# Designing an antibody Fv against the toxin RelE

The target is the addiction module toxin RelE from Pasteurellaceae: MQKIFKTKAFEKFARKAQISDEILLEAIYRANQGLIDADLGHFIIKQRIATNGRGRSGSYRMIIFYQINNRSYFVAGFAKNQQENLSAAEFIALKALSKIYQQLTDDELNLLLQNNKLIEIKQEISDDE

The starting Fv, with its heavy and light chains each numbered sequentially, is: VH: EVQLVESGGGLVQPGGSLRLSCAASGFTPFNGLENWVRQAPGKGLEWVGEIETNPVFRTTHYAESVKGRFTISRDDSKNSLYLQMNSLKTEDTAVYYCARDYDDLLVVLKRLKPQQPWGQGTTVTVSS VL: DIVMTQTPLSLSVTPGQPASISCKSSQSFSEKTIKSYMNWVLQKPGQSPQRLIYEVSKRDSGVPDRFSGSGSGTDFTLKISRVEAEDVGVYYCMQNDDGSTFGQGTKLEIK

Computed backbone of the complex, before any changes:
Amino acid sequence: MQKIFKTKAFEKFARKAQISDEILLEAIYRANQGLIDADLGHFIIKQRIATNGRGRSGSYRMIIFYQINNRSYFVAGFAKNQQENLSAAEFIALKALSKIYQQLTDDELNLLLQNNKLIEIKQEISDDE
Amino acid sequence: EVQLVESGGGLVQPGGSLRLSCAASGFTPFNGLENWVRQAPGKGLEWVGEIETNPVFRTTHYAESVKGRFTISRDDSKNSLYLQMNSLKTEDTAVYYCARDYDDLLVVLKRLKPQQPWGQGTTVTVSS
Amino acid sequence: DIVMTQTPLSLSVTPGQPASISCKSSQSFSEKTIKSYMNWVLQKPGQSPQRLIYEVSKRDSGVPDRFSGSGSGTDFTLKISRVEAEDVGVYYCMQNDDGSTFGQGTKLEIK
Repeated sequence: MQKIFKTKAFEKFARKAQISDEILLEAIYRANQGLIDADLGHFIIKQRIATNGRGRSGSYRMIIFYQINNRSYFVAGFAKNQQENLSAAEFIALKALSKIYQQLTDDELNLLLQNNKLIEIKQEISDDE
Repeated sequence: EVQLVESGGGLVQPGGSLRLSCAASGFTPFNGLENWVRQAPGKGLEWVGEIETNPVFRTTHYAESVKGRFTISRDDSKNSLYLQMNSLKTEDTAVYYCARDYDDLLVVLKRLKPQQPWGQGTTVTVSS
Repeated sequence: DIVMTQTPLSLSVTPGQPASISCKSSQSFSEKTIKSYMNWVLQKPGQSPQRLIYEVSKRDSGVPDRFSGSGSGTDFTLKISRVEAEDVGVYYCMQNDDGSTFGQGTKLEIK
């Protein structure tokens, strides 16, 4: 089963934007079905989501390090009215960060979890409903 | 060792503009946060604003007292942080510091020591 | 905005004695948020500020172990187990969850 994480920075964004873990899981489940809004290569995808509150306007875009050794990481989010296209410098920085995540050992991942730098999104294990 | 040096302070009339710079020597972390903090004469520390150093996540936030008047930006090629101050008021008179957090990802992975370098400050005086 | 309130605003301490500074936030944070975003900063006379404590209780590199931080909910404490002459200055608590907010500062002096 794929493990799904939020970085500390993304957790802060999601909490302030009132984006639930259920909404984040749905973005990953859509990506697993091939519904990816932009695939940037190097294990990097962009996904759009709406806020989960009724009556809310706006949507968010998020950057996900997707399917690195059966792990996915929500790393950044921004509002619809921000710049949509990455500059060359931004993409170089994002690839460098993705490479750090690609090289994490299990022990290093556990250090990040123990220090609250990554937060695992818990998933339902049963699909018999 | 990272060193930060502020510059661009001086005397300016109310309503004027000034641009502060903070040059860093050494490494720029991927996941860092850079701050402007000011201190009025005889007063405590007041946060002015922040910018993330990662160019992908380059969000800015500002204190309510400066929002709309001050703009933080960064030039990665010069490893420099800027504070553009417009519509200056006498209450903006202060010593302005820059401060940088090291990348906490690398600190947890034991590849960097935890540090927050600060500059020595640059003085801004807003007076008729 | 989050308001940070420090007590006391001034301390006079005999060298070798302990000191304790309290900080109260106007908002209660989750345990994870509190641990991630609460700091203590010292400004020695004539010097730039320096961080002592981050994430409630973690010391920055080079900070002596006589400094310790603790707290939860809205209440946070910096303790100095044995005050030394070099510890004089103004101590600020600071949250950096939603922007940053400093307390008013606590001036520590040596008798």

None of these binders has been made or tested; all structures and binding effects are predictions.

## 1. Heavy L109Y and light Y37N

Is the design with heavy L109Y and light Y37N worth synthesizing for tighter binding?

No, it is predicted to bind far worse, so the starting Fv remains the template for further substitutions. There, heavy Leu109 rests against target Leu104, Glu108 and Leu112, and light Tyr37 against target Lys8 and Lys12. The variant cannot be placed reliably on the target, so its contacts offer no explanation.

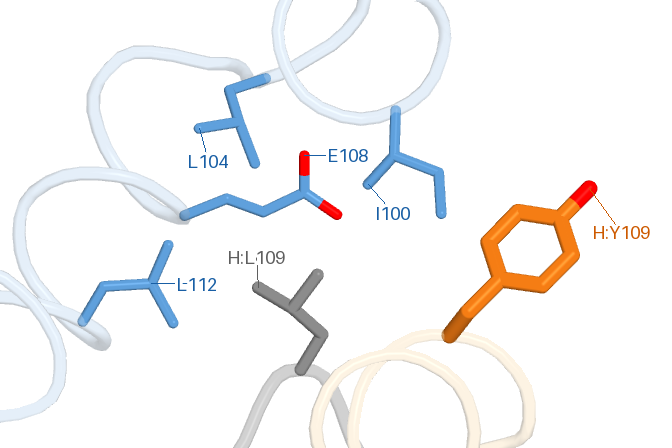
Heavy L109Y is overlaid on the template's pose near target Leu104, Glu108 and Leu112, with the old side chain gray, the new one orange and target residues blue. Dashes in these pictures mark polar contacts in a single prediction; the text follows the consensus of the predictions, so the two can differ.

## 2. Heavy P55V and light K35I

Do heavy P55V and light K35I hurt or help binding?

They help predicted binding greatly, and this design becomes the template. Heavy Pro55 touches target Glu90 and Ala93, whereas valine reaches Leu94 and Leu97. Light Lys35 has no stable partner, but isoleucine lies against target Lys8 and Asn116. Better nonpolar packing at either site could explain the gain.

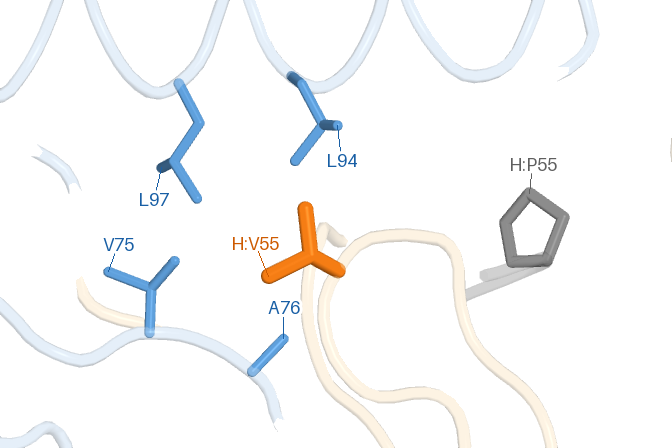
Heavy P55V is shown in the new pose near target Leu94 and Leu97.

## 3. Heavy N54L and light G99N

Will heavy N54L with light G99N bind the target worse?

Yes, worse binding is predicted. Heavy Asn54 sits against target Ala76, while leucine only grazes Glu90, Ala93 and Leu97. The salt bridge from heavy Glu52 to target Lys12 also disappears. Light position 99 makes no lasting contact either way, though replacing glycine could affect its loop.

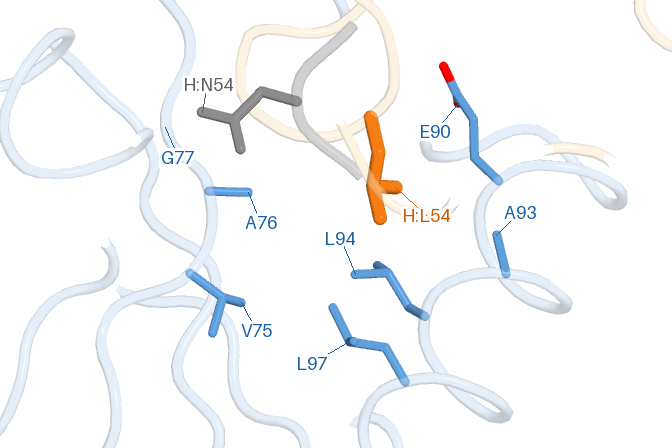
Heavy N54L appears with target Ala76, Glu90, Ala93 and Leu97.

## 4. Heavy T59N and heavy D103L

If tighter binding is the goal, is heavy T59N with heavy D103L worth making?

No, expected binding is much weaker. Heavy Asp103, in CDR-H3, forms salt bridges with target Lys8 and Lys117; leucine loses both and merely brushes Leu97. Heavy position 59 hardly touches the target before or after, so the lost charge pairs are a plausible, unproven cause.

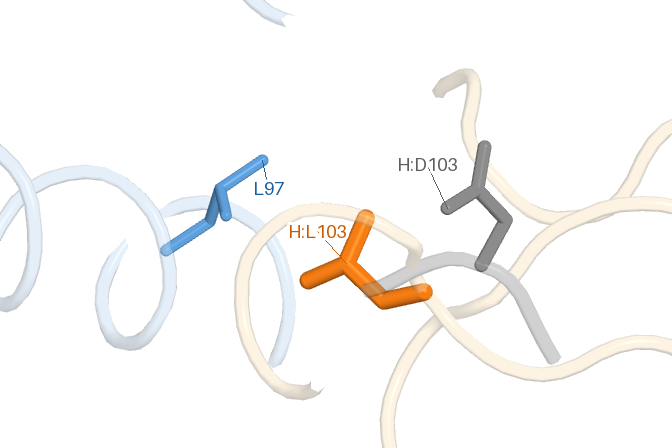
Heavy D103L is shown in the new pose beside target Leu97.

## 5. Heavy R58Y and light D97L

Does pairing heavy R58Y with light D97L help or hurt?

It hurts modelled binding. Light Asp97, in CDR-L3, forms salt bridges with target Arg15 and Lys16, while leucine offers only a backbone hydrogen bond to Lys12. Giving up those bridges without gaining side-chain packing may be the cost. Heavy position 58 just skims target Gln82 in both designs.

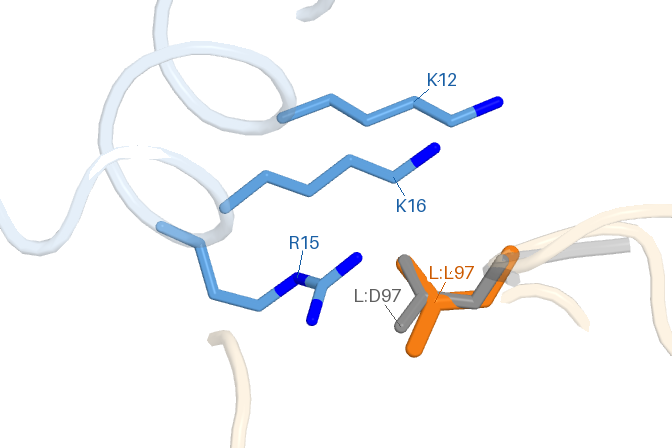
Light D97L is drawn with target Lys12, Arg15 and Lys16.

## 6. Heavy T59N and light I35W

Is the design with heavy T59N and light I35W going to bind worse?

Yes, far worse by prediction. Heavy Asn59 gains a hydrogen bond to target Gln82, but light Trp35 loses the contacts that isoleucine makes with target Lys8 and Asn116. The indole may be too bulky here, although heavy T59N could share the blame.

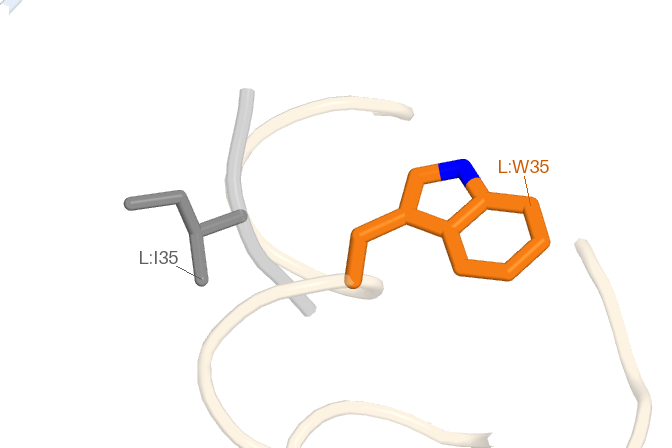
Light I35W is shown in the new pose, with no target residue near enough to draw.

## 7. Heavy D103Y and light T33E

Would heavy D103Y with light T33E be worth synthesizing as a tighter binder?

No, it is predicted to bind worse. Heavy Tyr103 touches target Ala9 but cannot replace aspartate's salt bridges to Lys8 and Lys117. Light Thr33 leans on target Arg15, whereas glutamate scarcely reaches Glu11 and Ile119. Either loss could contribute.

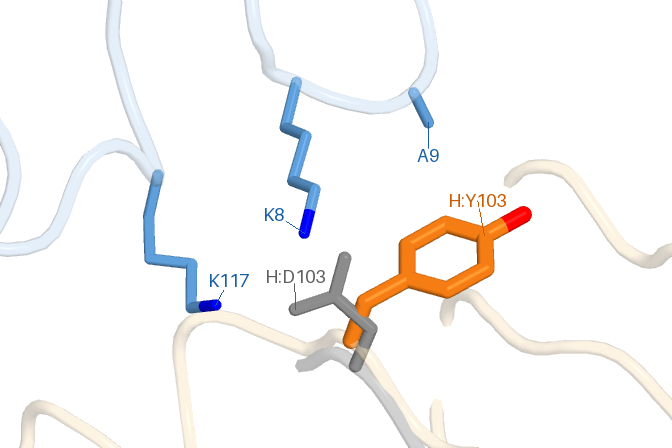
Heavy D103Y appears with target Lys8, Ala9 and Lys117.

## 8. Light T33A and light N96D

Do light T33A and light N96D hurt or help?

Neither: predicted binding is about equal, and the template stays. Light Ala33 keeps threonine's contact with target Arg15, suggesting that the hydroxyl is dispensable. Light position 96 goes from a faint touch on target Lys12 to a backbone hydrogen bond, while light Glu55 trades its salt bridge with target Lys117 for a hydrogen bond to Asn116.

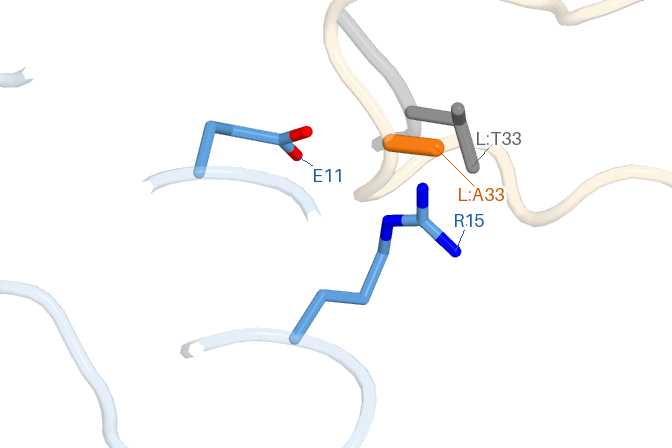
Light T33A is shown beside target Glu11 and Arg15.

## 9. Heavy F30K and heavy V56Q

Will heavy F30K and heavy V56Q weaken binding?

Yes, computed binding falls sharply. Heavy Phe30, in CDR-H1, covers target Ala96, Leu97 and Ile100, a nonpolar helical patch that probably suits lysine poorly; heavy Lys30 finds no stable partner. Heavy position 56 exchanges packing against target Glu90 and Leu94 for a hydrogen bond to the Ala9 backbone.

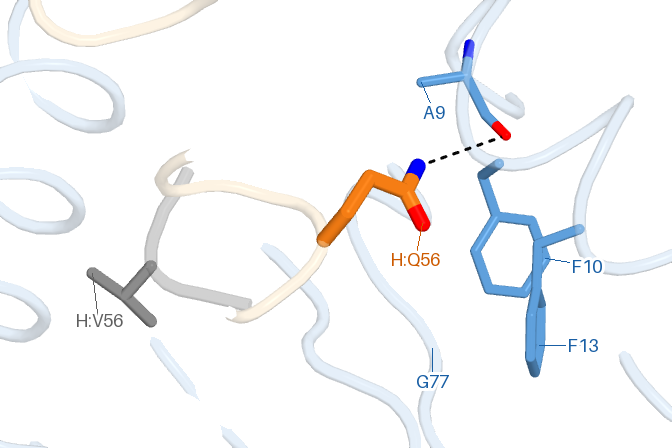
Heavy V56Q is shown in the new pose near target Ala9, Phe10, Phe13 and Gly77.

## 10. Heavy F30I and heavy L109F

Is heavy F30I with heavy L109F worth making for higher affinity?

No, predicted affinity is much lower. Heavy Ile30 keeps target Leu97 but loses Ala96 and Ile100, so hydrophobicity without the ring's reach may be insufficient. Heavy Phe109 meets the same target residues as leucine, Leu104, Glu108 and Leu112, though that does not guarantee an equally good fit.

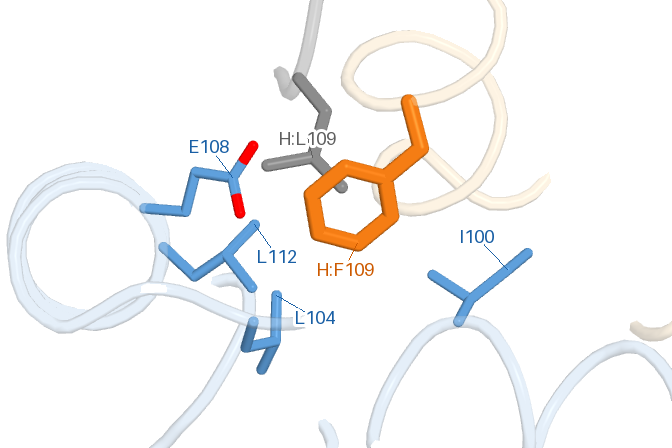
Heavy L109F is drawn with target Ile100, Leu104, Glu108 and Leu112.

## 11. Heavy D103E and light I34G

Is binding helped or hurt by heavy D103E with light I34G?

It is predicted to suffer. Heavy Glu103 preserves the salt bridges to target Lys8 and Lys117, but not aspartate's close packing. Light Gly34 loses isoleucine's contact with target Ile119 and may loosen CDR-L1. Light Glu55 also loses its bridge to target Lys117, leaving several possible causes.

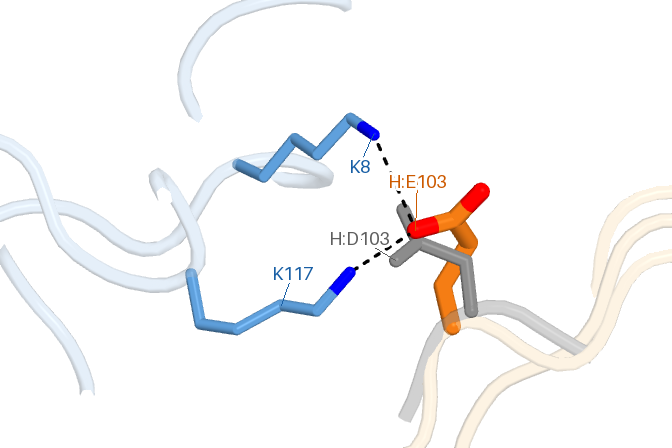
Heavy D103E appears with target Lys8 and Lys117.

## 12. Heavy V56N and light D97F

Is heavy V56N with light D97F going to bind worse?

No, it is predicted to bind better, and it becomes the template. Light Phe97 gives up aspartate's salt bridges but lies against target Lys12 and Lys16, with backbone hydrogen bonds to both. Lysine's long hydrocarbon stem can support a ring, which may explain the gain. Heavy Asn56 loses valine's packing against target Glu90 and Leu94, while heavy Asn54 picks up target Ala89 and Glu90. Neither substitution can be credited alone.

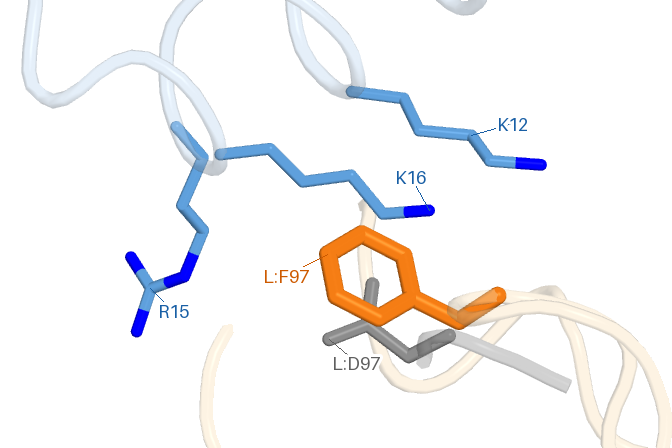
Light D97F is shown with target Lys12, Arg15 and Lys16.

## 13. Heavy N54L and light N96D

For tighter binding, does heavy N54L with light N96D merit synthesis?

No, weaker binding is expected. Heavy Leu54 retains asparagine's contacts with target Ala89 and Glu90 and adds Ala93. Light Asp96 keeps the backbone hydrogen bond to target Lys12. These contacts do not explain the decline.

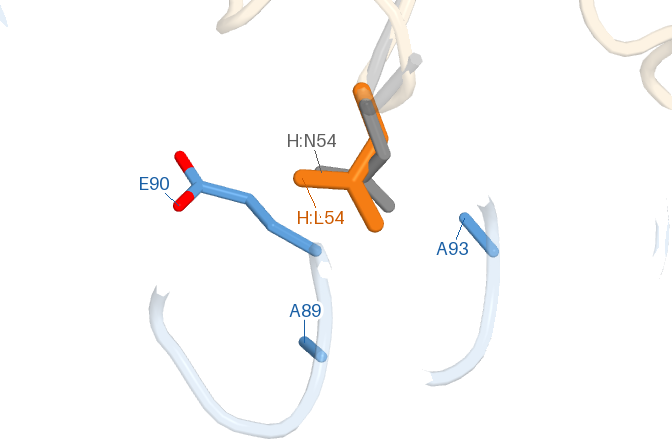
Heavy N54L is drawn beside target Ala89, Glu90 and Ala93.

## 14. Heavy F30Y and light E31D

Do heavy F30Y and light E31D help or hurt?

They hurt predicted binding. Heavy Tyr30 holds target Ala96 and Ile100 but loses Leu97, perhaps because its hydroxyl suits the nonpolar patch poorly. Light Asp31 keeps glutamate's salt bridge to target Arg15. Elsewhere, heavy Asp104 takes over the bridges to target Lys8 and Lys117 from heavy Asp103.

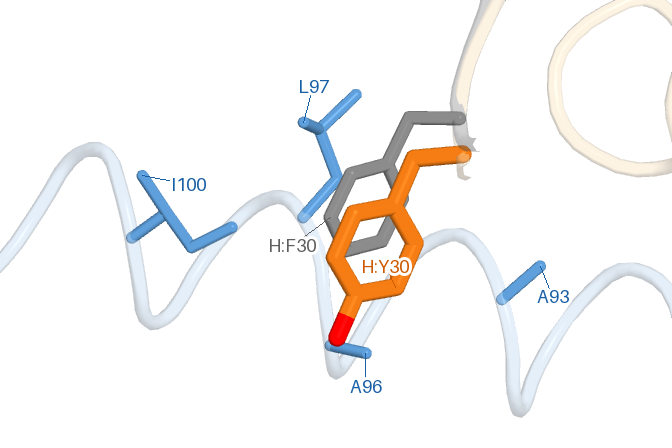
Heavy F30Y appears with target Ala93, Ala96, Leu97 and Ile100.

## 15. Heavy T59Y and light D98K

Will the design with heavy T59Y and light D98K bind worse?

Yes, modelled binding is far worse. Light Asp98 forms a salt bridge with target Lys16; lysine loses that contact and plausibly adds repulsion. Heavy Tyr59 replaces threonine's hydrogen bond to target Gln82 with packing against Phe78 and Gln82, while heavy Asn54 loses target Ala89 and Glu90.

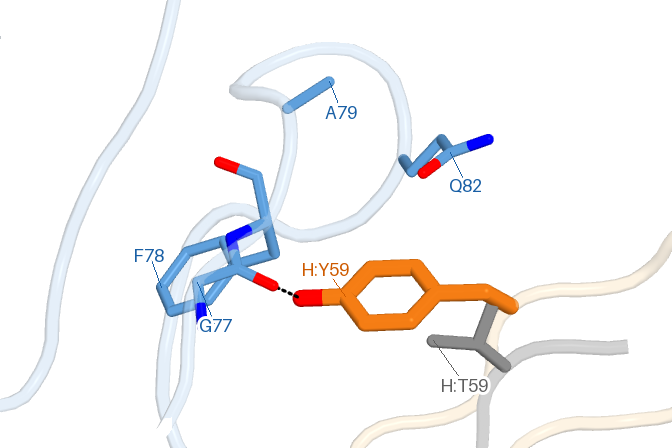
Heavy T59Y is shown near target Phe78 and Gln82.

## 16. Heavy L106I and light E55L

Is heavy L106I with light E55L worth synthesizing to tighten binding?

No, it is predicted to bind much more weakly. Heavy Ile106 firms up leucine's faint contact with target Ile100, but light Leu55 loses glutamate's salt bridges to target Lys8 and Lys117. The Fv also shifts on the target, suggesting that this CDR-L2 charge helps position it.

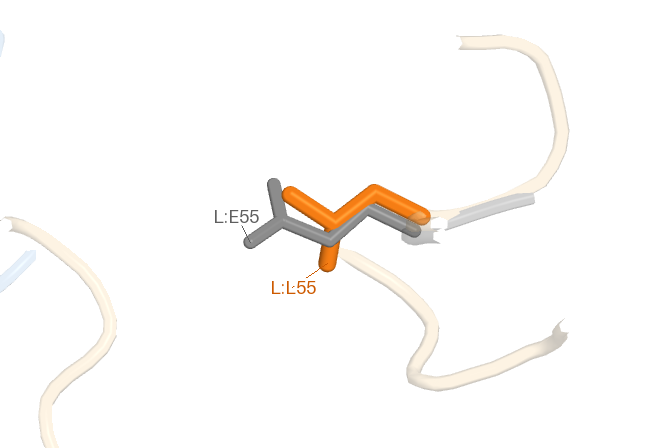
Light E55L is shown in the new pose, with no target residue close enough to include.

## What RelE wants from a binder

The best design carries heavy P55V and V56N with light K35I and D97F, and is predicted to bind far better than the starting Fv.

Its sequence is: VH: EVQLVESGGGLVQPGGSLRLSCAASGFTPFNGLENWVRQAPGKGLEWVGEIETNVNFRTTHYAESVKGRFTISRDDSKNSLYLQMNSLKTEDTAVYYCARDYDDLLVVLKRLKPQQPWGQGTTVTVSS VL: DIVMTQTPLSLSVTPGQPASISCKSSQSFSEKTIISYMNWVLQKPGQSPQRLIYEVSKRDSGVPDRFSGSGSGTDFTLKISRVEAEDVGVYYCMQNFDGSTFGQGTKLEIK

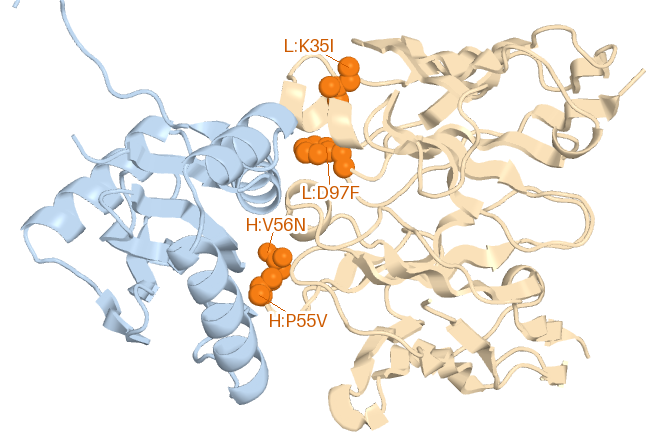
The whole final complex shows the target in pale blue and the binder in pale orange, with side chains that differ from the start as orange spheres.

The predictions favor nonpolar side chains along the target's helical surface from Ala93 to Leu112, supplied by heavy Phe30, Val55, Leu105, Val108 and Leu109. Heavy Phe57 covers a patch that includes target Ile63, Ala76 and Phe78, and heavy Arg111 pairs with target Glu108.

Opposite the target's basic residues they mostly favor acids: heavy Asp103 and light Glu55 for target Lys8 and Lys117, light Glu31 for target Arg15, and light Asp98 for target Lys16. Rings also suit the lysine stems, as with light Tyr37 and Phe97. Light Ile35 and heavy Asn56 arrive in improved designs, but neither is a firm contact in the final complex.

Because substitutions come in pairs, individual preferences remain inferences. The predictions disfavor removing or reversing the charge at heavy 103, light 55 or light 98, replacing heavy Phe30, putting leucine at heavy 54, and placing bulky rings at heavy 109 or light 35.